Client: Which residue stands out at this site on the target, a bacterial DUF4911 domain-containing protein? The binder is an antibody Fv.
Target: MSPSHEKGTAFESSVIAIPPARIAEFKAIIESYDNLATLRTEDPRRHHLRLYFASDQKDTVNQLIESLRERFEIRRLL
Starting design: VH: EVKLVESGGGLVQPGGSLKLSCATSGFTFRNHAMYWVRQNSEKRLEWVAFITKSGSSTFYADIVKGRFTISRDNAKNTLYLQMSRLKSEDTAMYYCTRVKFQITPDGKRFLPIEDWGQGTLVTVSA VL: DIQMTQTTSSLSASLGDRVTISCRASQDLLKWFNWYQQKPDGTVKLLIFYASSLKSGVPSRFSGSGSGTDYSLTISNLEQEDIATYFCQQSLSFPWTFGGGTKLEIL

Computed backbone of the complex, before any changes:
Amino acid sequence: MSPSHEKGTAFESSVIAIPPARIAEFKAIIESYDNLATLRTEDPRRHHLRLYFASDQKDTVNQLIESLRERFEIRRLL
Amino acid sequence: EVKLVESGGGLVQPGGSLKLSCATSGFTFRNHAMYWVRQNSEKRLEWVAFITKSGSSTFYADIVKGRFTISRDNAKNTLYLQMSRLKSEDTAMYYCTRVKFQITPDGKRFLPIEDWGQGTLVTVSA
Amino acid sequence: DIQMTQTTSSLSASLGDRVTISCRASQDLLKWFNWYQQKPDGTVKLLIFYASSLKSGVPSRFSGSGSGTDYSLTISNLEQEDIATYFCQQSLSFPWTFGGGTKLEIL
Repeated sequence: MSPSHEKGTAFESSVIAIPPARIAEFKAIIESYDNLATLRTEDPRRHHLRLYFASDQKDTVNQLIESLRERFEIRRLL
Repeated sequence: EVKLVESGGGLVQPGGSLKLSCATSGFTFRNHAMYWVRQNSEKRLEWVAFITKSGSSTFYADIVKGRFTISRDNAKNTLYLQMSRLKSEDTAMYYCTRVKFQITPDGKRFLPIEDWGQGTLVTVSA
Repeated sequence: DIQMTQTTSSLSASLGDRVTISCRASQDLLKWFNWYQQKPDGTVKLLIFYASSLKSGVPSRFSGSGSGTDYSLTISNLEQEDIATYFCQQSLSFPWTFGGGTKLEIL
């Protein structure tokens, strides 16, 4: 769950799966982008992650995920 | 301008310890991940350690794991490398480096090593 | 770990020449690949990231190409300041590994 900001900013999320061995590196890289998205564990047993972002950043976040997709073997789940 | 200035190198006997420092200026240090990279006597470049911008995660090359500790002080804009149980193969020039995202003209985002310091020499010799 | 191989350890050329430095990876890098220049005084600079993108401020006589496992750096119209050692690096996965370097000398 993303923290609510002071204004009525709408937020969305995506659920993804990444090989467990790459999650720490992926998190470090995502955290290096200018507060574009927040990553949370969705299901630790299945290594599902949830990525939260502002709705007006959706296209930018999708472009970011697509640029990393092959590198991190990302599978979109939701 | 971006400046990365390493210090703390020197001559040390096997089994000894050293702490390297990297004083930084010219950028917002707390916003950047950092690396230590070393260049050995054969001029090969070797990754040593990586630290995220907050310091929440660290990664080490296998050959230094358990002996070296990377850390940072974001209030002092300084990166550190604590080296223990030094071996002759640790003899190298140690570079402080900054990772920064670069964007291609077509908008793709990449994470190269953007800036390198001048290096500090560590010599491990009996 | 991903192995990075620069089979040419040193290269001699004349001013004005066009030179190409090659680098091969042990697996497909998906262009997560960079070139660095180390001057004789030891200073290191990023030249090219993502196989072919020039870092800001790097002269346009430098170019990078390649994909998969095979990458190259081309220097056109060689100048005296290009005396350096050139290192390739993969940034596909940790540990980010380097090639052995290619030393360029001007005749």

Consultant: The target's Arg71, a helix residue that packs against the light chain (LC) and hydrogen-bonds to its backbone. The heavy chain (HC) meets the target around Ala28, Glu31 and Tyr33. Numbering is sequential along each chain. All structures and effects here come from prediction, and real binding may differ.

Client: LC Trp32 packs against the target's Leu68 and Arg71. Which way does aspartate in its place shift affinity?

Consultant: Downward, by prediction. The model cannot place this variant reliably. A small acid probably cannot replace the broad ring's packing, even beside an arginine.

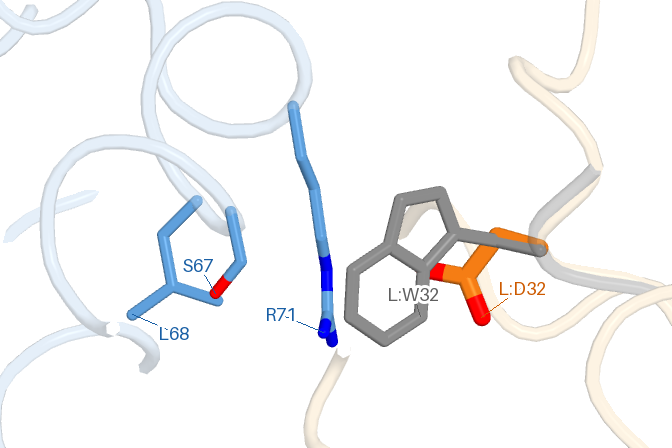
Aspartate in place of LC Trp32, overlaid on the earlier pose near target Leu68 and Arg71, with the old side chain gray, the new orange and target residues blue. Here and below, any dashes link polar atoms that lie close in one sampled model; only those that persist from model to model count as bonds in the text.

Client: LC Leu92 packs on target Arg71, and its backbone hydrogen-bonds to that residue and Arg22. What change is expected with glutamine?

Consultant: None to speak of. The contacts persist, plausibly because backbone bonds need no particular side chain.

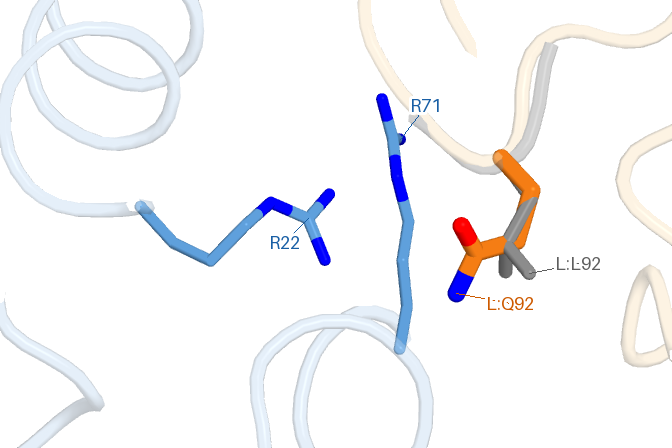
Glutamine in place of LC Leu92, by target Arg22 and Arg71.

Client: Take glutamate in place of LC Leu30, which rests on target Glu70, with tyrosine in place of LC Trp32, by target Leu68 and Arg71. Would binding suffer?

Consultant: Yes, predicted binding suffers badly, and no dependable pose emerges. Repulsion from Glu70 or the smaller ring could be responsible; this round cannot separate them.

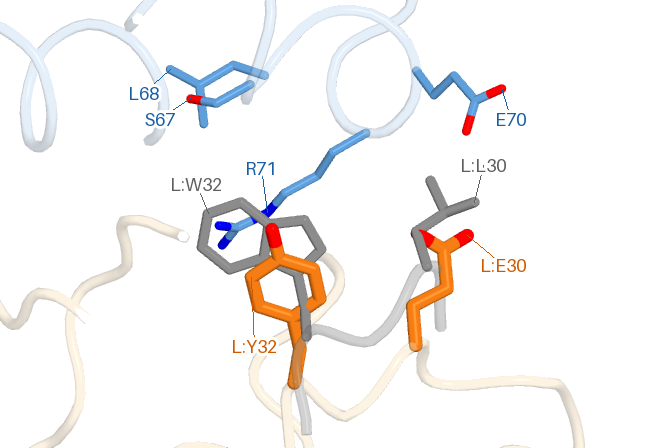
Glutamate and tyrosine in place of LC Leu30 and Trp32, near target Leu68, Glu70 and Arg71.

Client: HC Lys53 hydrogen-bonds to the backbone of target Glu31, and LC Phe94 lies against target Glu25. Are serine and arginine, respectively, expected to enhance or reduce affinity?

Consultant: They are expected to reduce it sharply. The placement is uncertain, so contacts cannot explain the loss or assign it to either mutation.

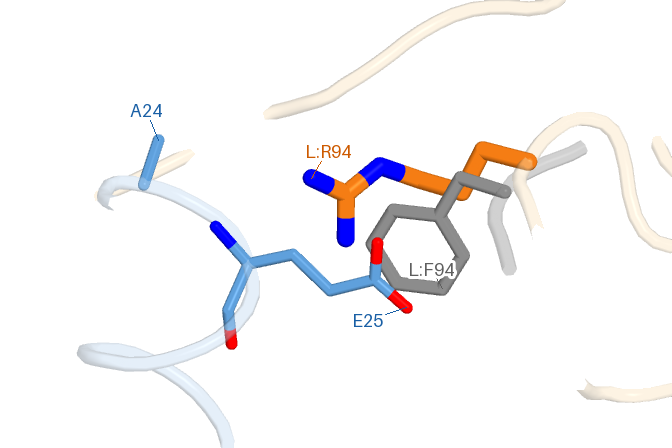
Arginine in place of LC Phe94, overlaid on the earlier pose near target Ala24 and Glu25.

Client: HC Lys108 has no steady contact, and HC Arg109 packs on target Tyr33. With isoleucine and methionine, respectively, is this a worse binder?

Consultant: No, it is predicted to bind better, and becomes the working design. HC Ile108 meets target Ser67. HC Met109 packs among target Tyr33, Gln63 and Leu64, with backbone bonds to Tyr33 and Ser67, while the HC Gly107 backbone bonds to Gln63. Uncharged side chains probably settle better on this partly hydrophobic patch, though the credit belongs to the pair.

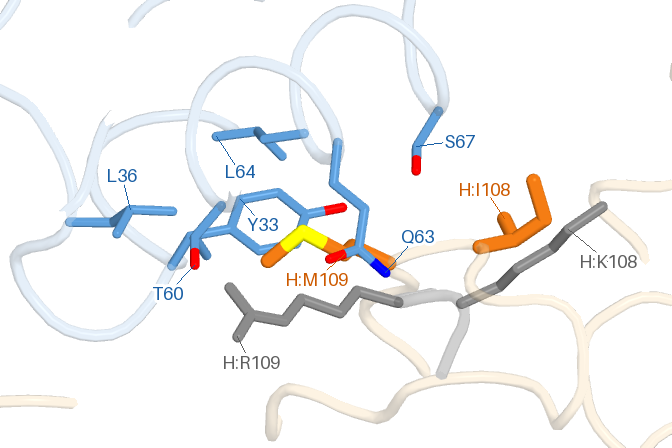
Isoleucine and methionine in place of HC Lys108 and Arg109, near target Tyr33, Gln63, Leu64 and Ser67.

Client: Back to LC Leu92, against target Arg22 and Arg71. Which way does phenylalanine move affinity?

Consultant: Likely upward, and it carries forward. The contacts are the same, so they don't explain the gain. A flat ring may lie against arginine better than leucine or glutamine does.

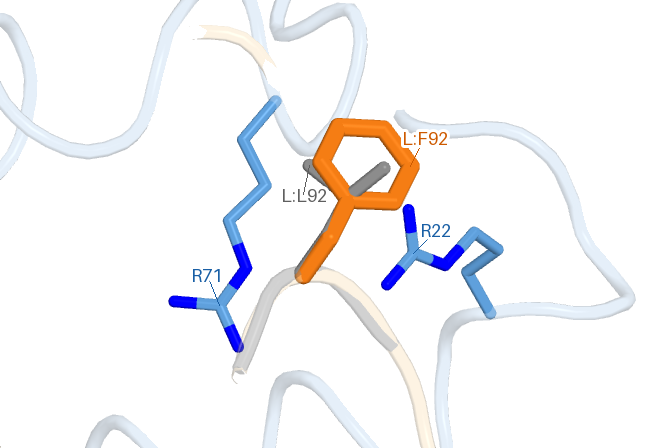
Phenylalanine in place of LC Leu92, by target Arg22 and Arg71.

Client: HC Ser56 hydrogen-bonds to target Glu31. What is the expected change with glycine?

Consultant: Hardly any, so serine stays. Glycine makes no lasting contact, suggesting that this bond is dispensable by itself.

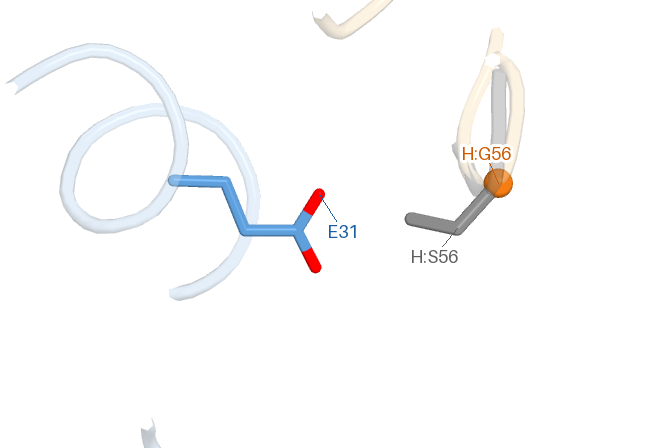
Glycine in place of HC Ser56, near target Glu31.

Client: HC Met109 sits among target Tyr33, Thr60, Gln63 and Leu64. Would binding suffer with phenylalanine?

Consultant: No, it is predicted to hold steady, and methionine stays. The ring keeps the same contacts, and the HC Gly107 backbone gains a bond to target Ser67. Either large hydrophobic side chain seems to fit.

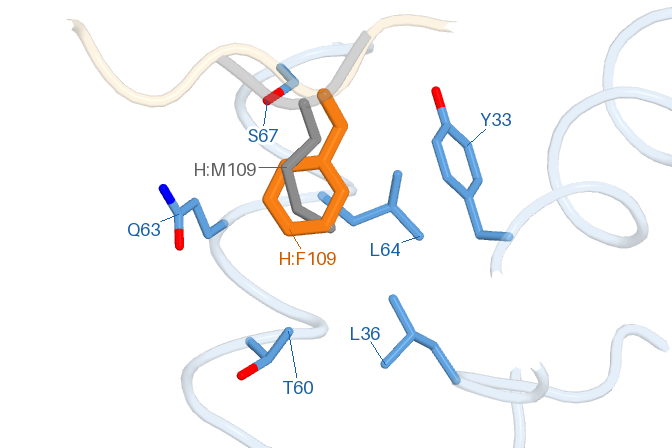
Phenylalanine in place of HC Met109, among target Tyr33, Thr60, Gln63 and Leu64.

Client: HC Thr52 packs on target Ala28 and Glu31, and HC Ser54 hydrogen-bonds to that glutamate. Are lysine and histidine, respectively, enhancing or reducing?

Consultant: Reducing, the model expects. Lysine keeps Ala28 and forms a salt bridge with Glu31, but histidine has no stable contact and HC Ser56 loses its bond. The bulkier pair may disrupt the small polar groups around Glu31.

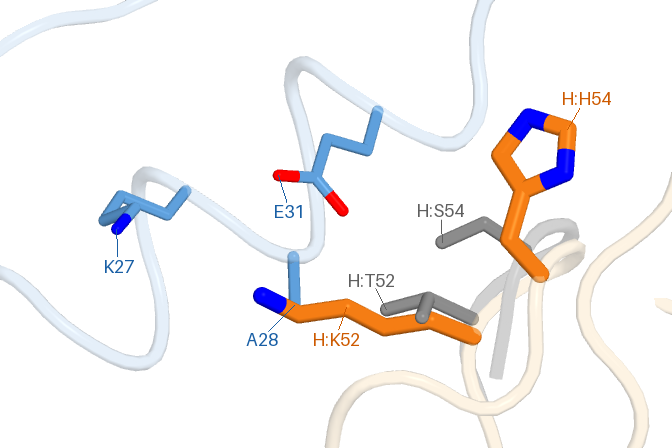
Lysine and histidine in place of HC Thr52 and Ser54, near target Ala28 and Glu31.

Client: HC Ile108 rests on target Ser67. Does valine make a worse binder?

Consultant: No, predicted binding is about the same, and isoleucine stays. Valine only grazes Ser67, so that packing probably adds little.

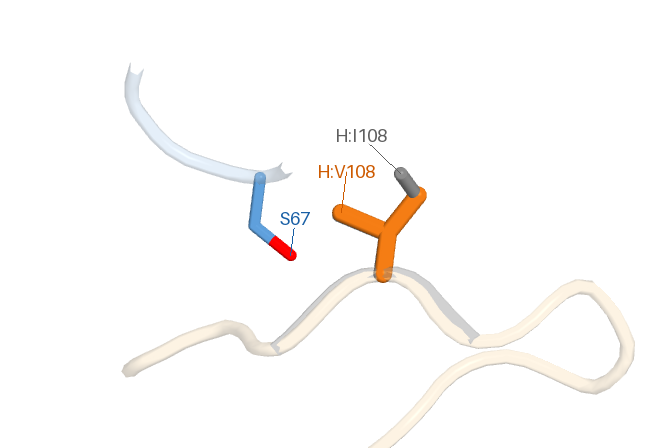
Valine in place of HC Ile108, beside target Ser67.

Client: HC Lys53 packs on target Glu31 and hydrogen-bonds to its backbone and to target Asn35. Where does proline send affinity?

Consultant: Upward, in the prediction, and proline joins the working design. It gives up those bonds and packs against target Glu31 and Ser32. Its compact ring may fit closely while stiffening the loop.

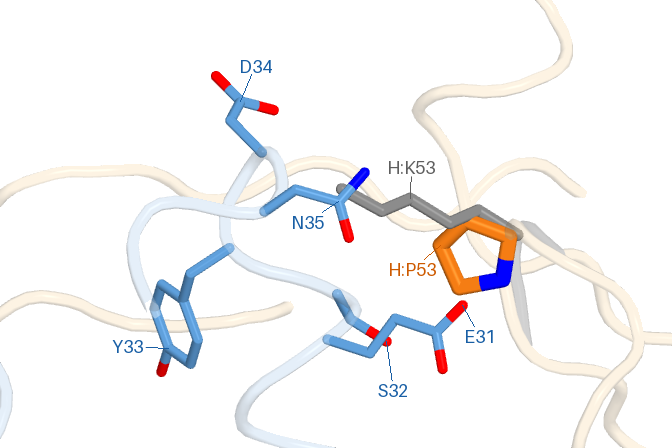
Proline in place of HC Lys53, near target Glu31, Ser32 and Asn35.

Client: HC Phe101 packs on target Tyr33 and Asp34, HC Phe110 brushes Tyr33, and LC Trp96 skims target Ile29 and Arg71. What is expected from proline, valine and arginine, respectively?

Consultant: An increase in predicted affinity, and all three are kept. LC Arg96 forms a salt bridge with target Glu25, though it lies near the like-charged Arg71. HC Pro101 retains Tyr33, which HC Val110 still only brushes. HC Asn31 picks up Asp34, and HC Thr52 and Ser57 engage target Glu31. HC Met109 loses its backbone bond to Tyr33, and LC Phe94 its packing on Ile29. The salt bridge may help, but no mutation is isolated.

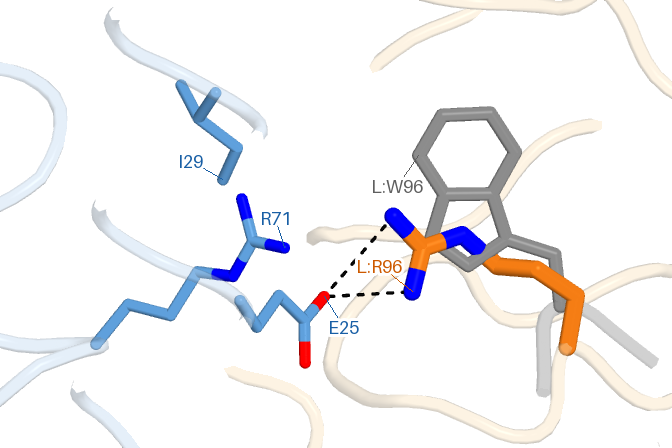
Arginine in place of LC Trp96, near target Glu25, Ile29 and Arg71.

Client: Would binding suffer with lysine alone in place of HC Thr52, which packs on target Ala28 and Glu31?

Consultant: Yes, predicted binding weakens. Lysine makes a salt bridge with Glu31 and HC Phe50 takes over Ala28, but HC Pro53, Ser56 and Ser57 all lose hold of Glu31. As before, the long side chain seems to cost its neighbors more than its charge earns.

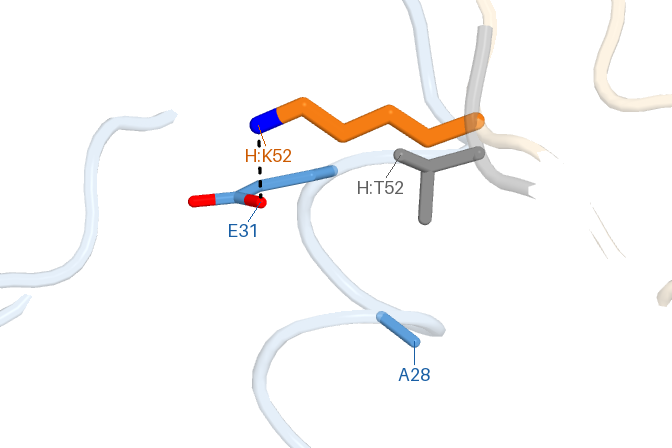
Lysine in place of HC Thr52, near target Ala28 and Glu31.

Client: Is phenylalanine in place of LC Trp32, against target Leu68 and Arg71, expected to enhance or reduce affinity?

Consultant: It is expected to reduce it greatly. The ring keeps Arg71 but loses Leu68. Together with the aspartate and tyrosine variants, this suggests that tryptophan is needed to span both.

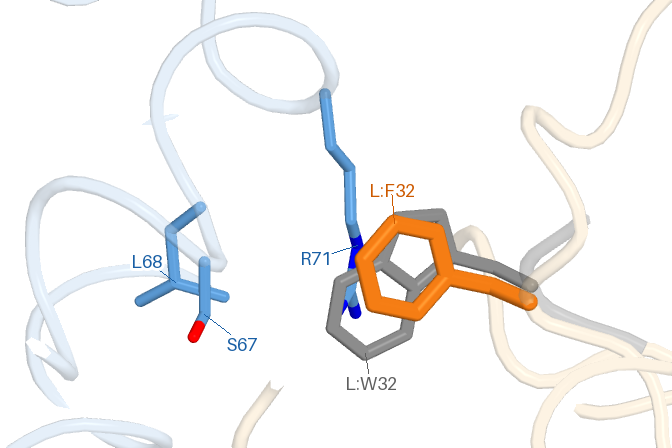
Phenylalanine in place of LC Trp32, near target Leu68 and Arg71.

Client: HC Ser57 hydrogen-bonds to target Glu31, and LC Ser93 lightly touches target Arg22, Glu25 and Arg71. Do arginine and histidine, respectively, make a worse binder?

Consultant: No, modelled binding is about level, so neither is kept. Arginine packs on target Lys27, Ala28 and Glu31 and forms a salt bridge with the last. Like charge from Lys27 and the loss of HC Thr52's packing on Glu31 may offset that. Histidine only grazes Arg22 and Glu25.

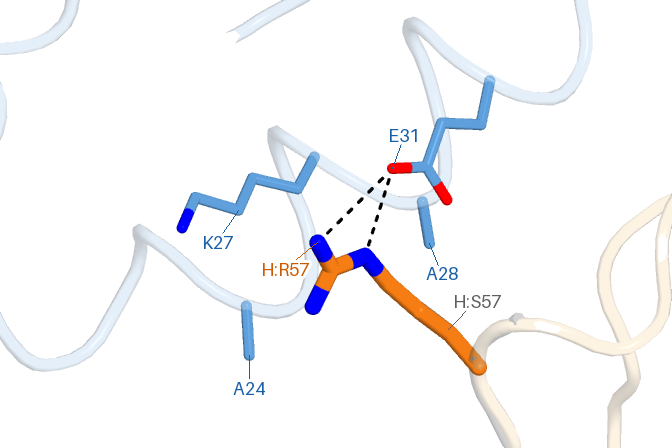
Arginine in place of HC Ser57, near target Lys27, Ala28 and Glu31.

Client: Which design is best overall?

Consultant: The one with HC Pro53, Pro101, Ile108, Met109 and Val110, plus LC Phe92 and Arg96. Its interface is confidently modelled, and it is predicted to bind far better than the start.
Final design: VH: EVKLVESGGGLVQPGGSLKLSCATSGFTFRNHAMYWVRQNSEKRLEWVAFITPSGSSTFYADIVKGRFTISRDNAKNTLYLQMSRLKSEDTAMYYCTRVKPQITPDGIMVLPIEDWGQGTLVTVSA VL: DIQMTQTTSSLSASLGDRVTISCRASQDLLKWFNWYQQKPDGTVKLLIFYASSLKSGVPSRFSGSGSGTDYSLTISNLEQEDIATYFCQQSFSFPRTFGGGTKLEIL

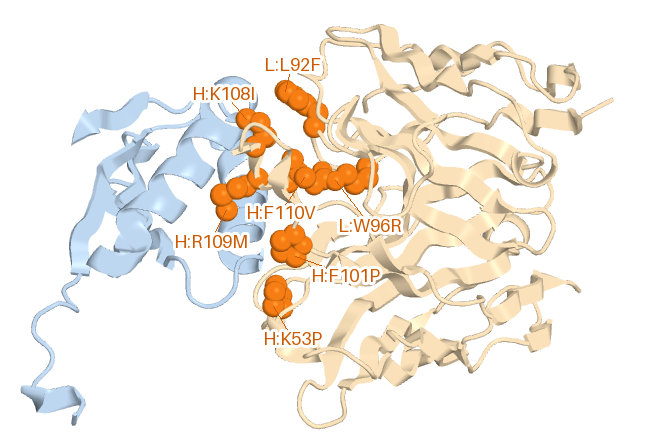
The final complex, with the target pale blue, the binder pale orange and side chains that differ from the start as orange spheres.

Client: What does this target want from a binder?

Consultant: Around target Arg71, the predictions favor tryptophan at LC 32, reaching Leu68 too, and phenylalanine at LC 92, with backbone bonds from LC 91 and 92. The target's Tyr33 and Leu64 patch suits methionine or phenylalanine at HC 109, beside isoleucine or valine at HC 108. Target Glu31 suits compact neighbors: threonine at HC 52, proline at HC 53 and nearby serines. Target Glu25 is met by LC Phe94 and Arg96, though the arginine's benefit is shown only alongside other mutations.

The predictions argue against shrinking LC Trp32 or putting lysine at HC 52, and, less certainly, against an acid facing target Glu70. An added salt bridge is no assured gain when it disturbs the contacts around it.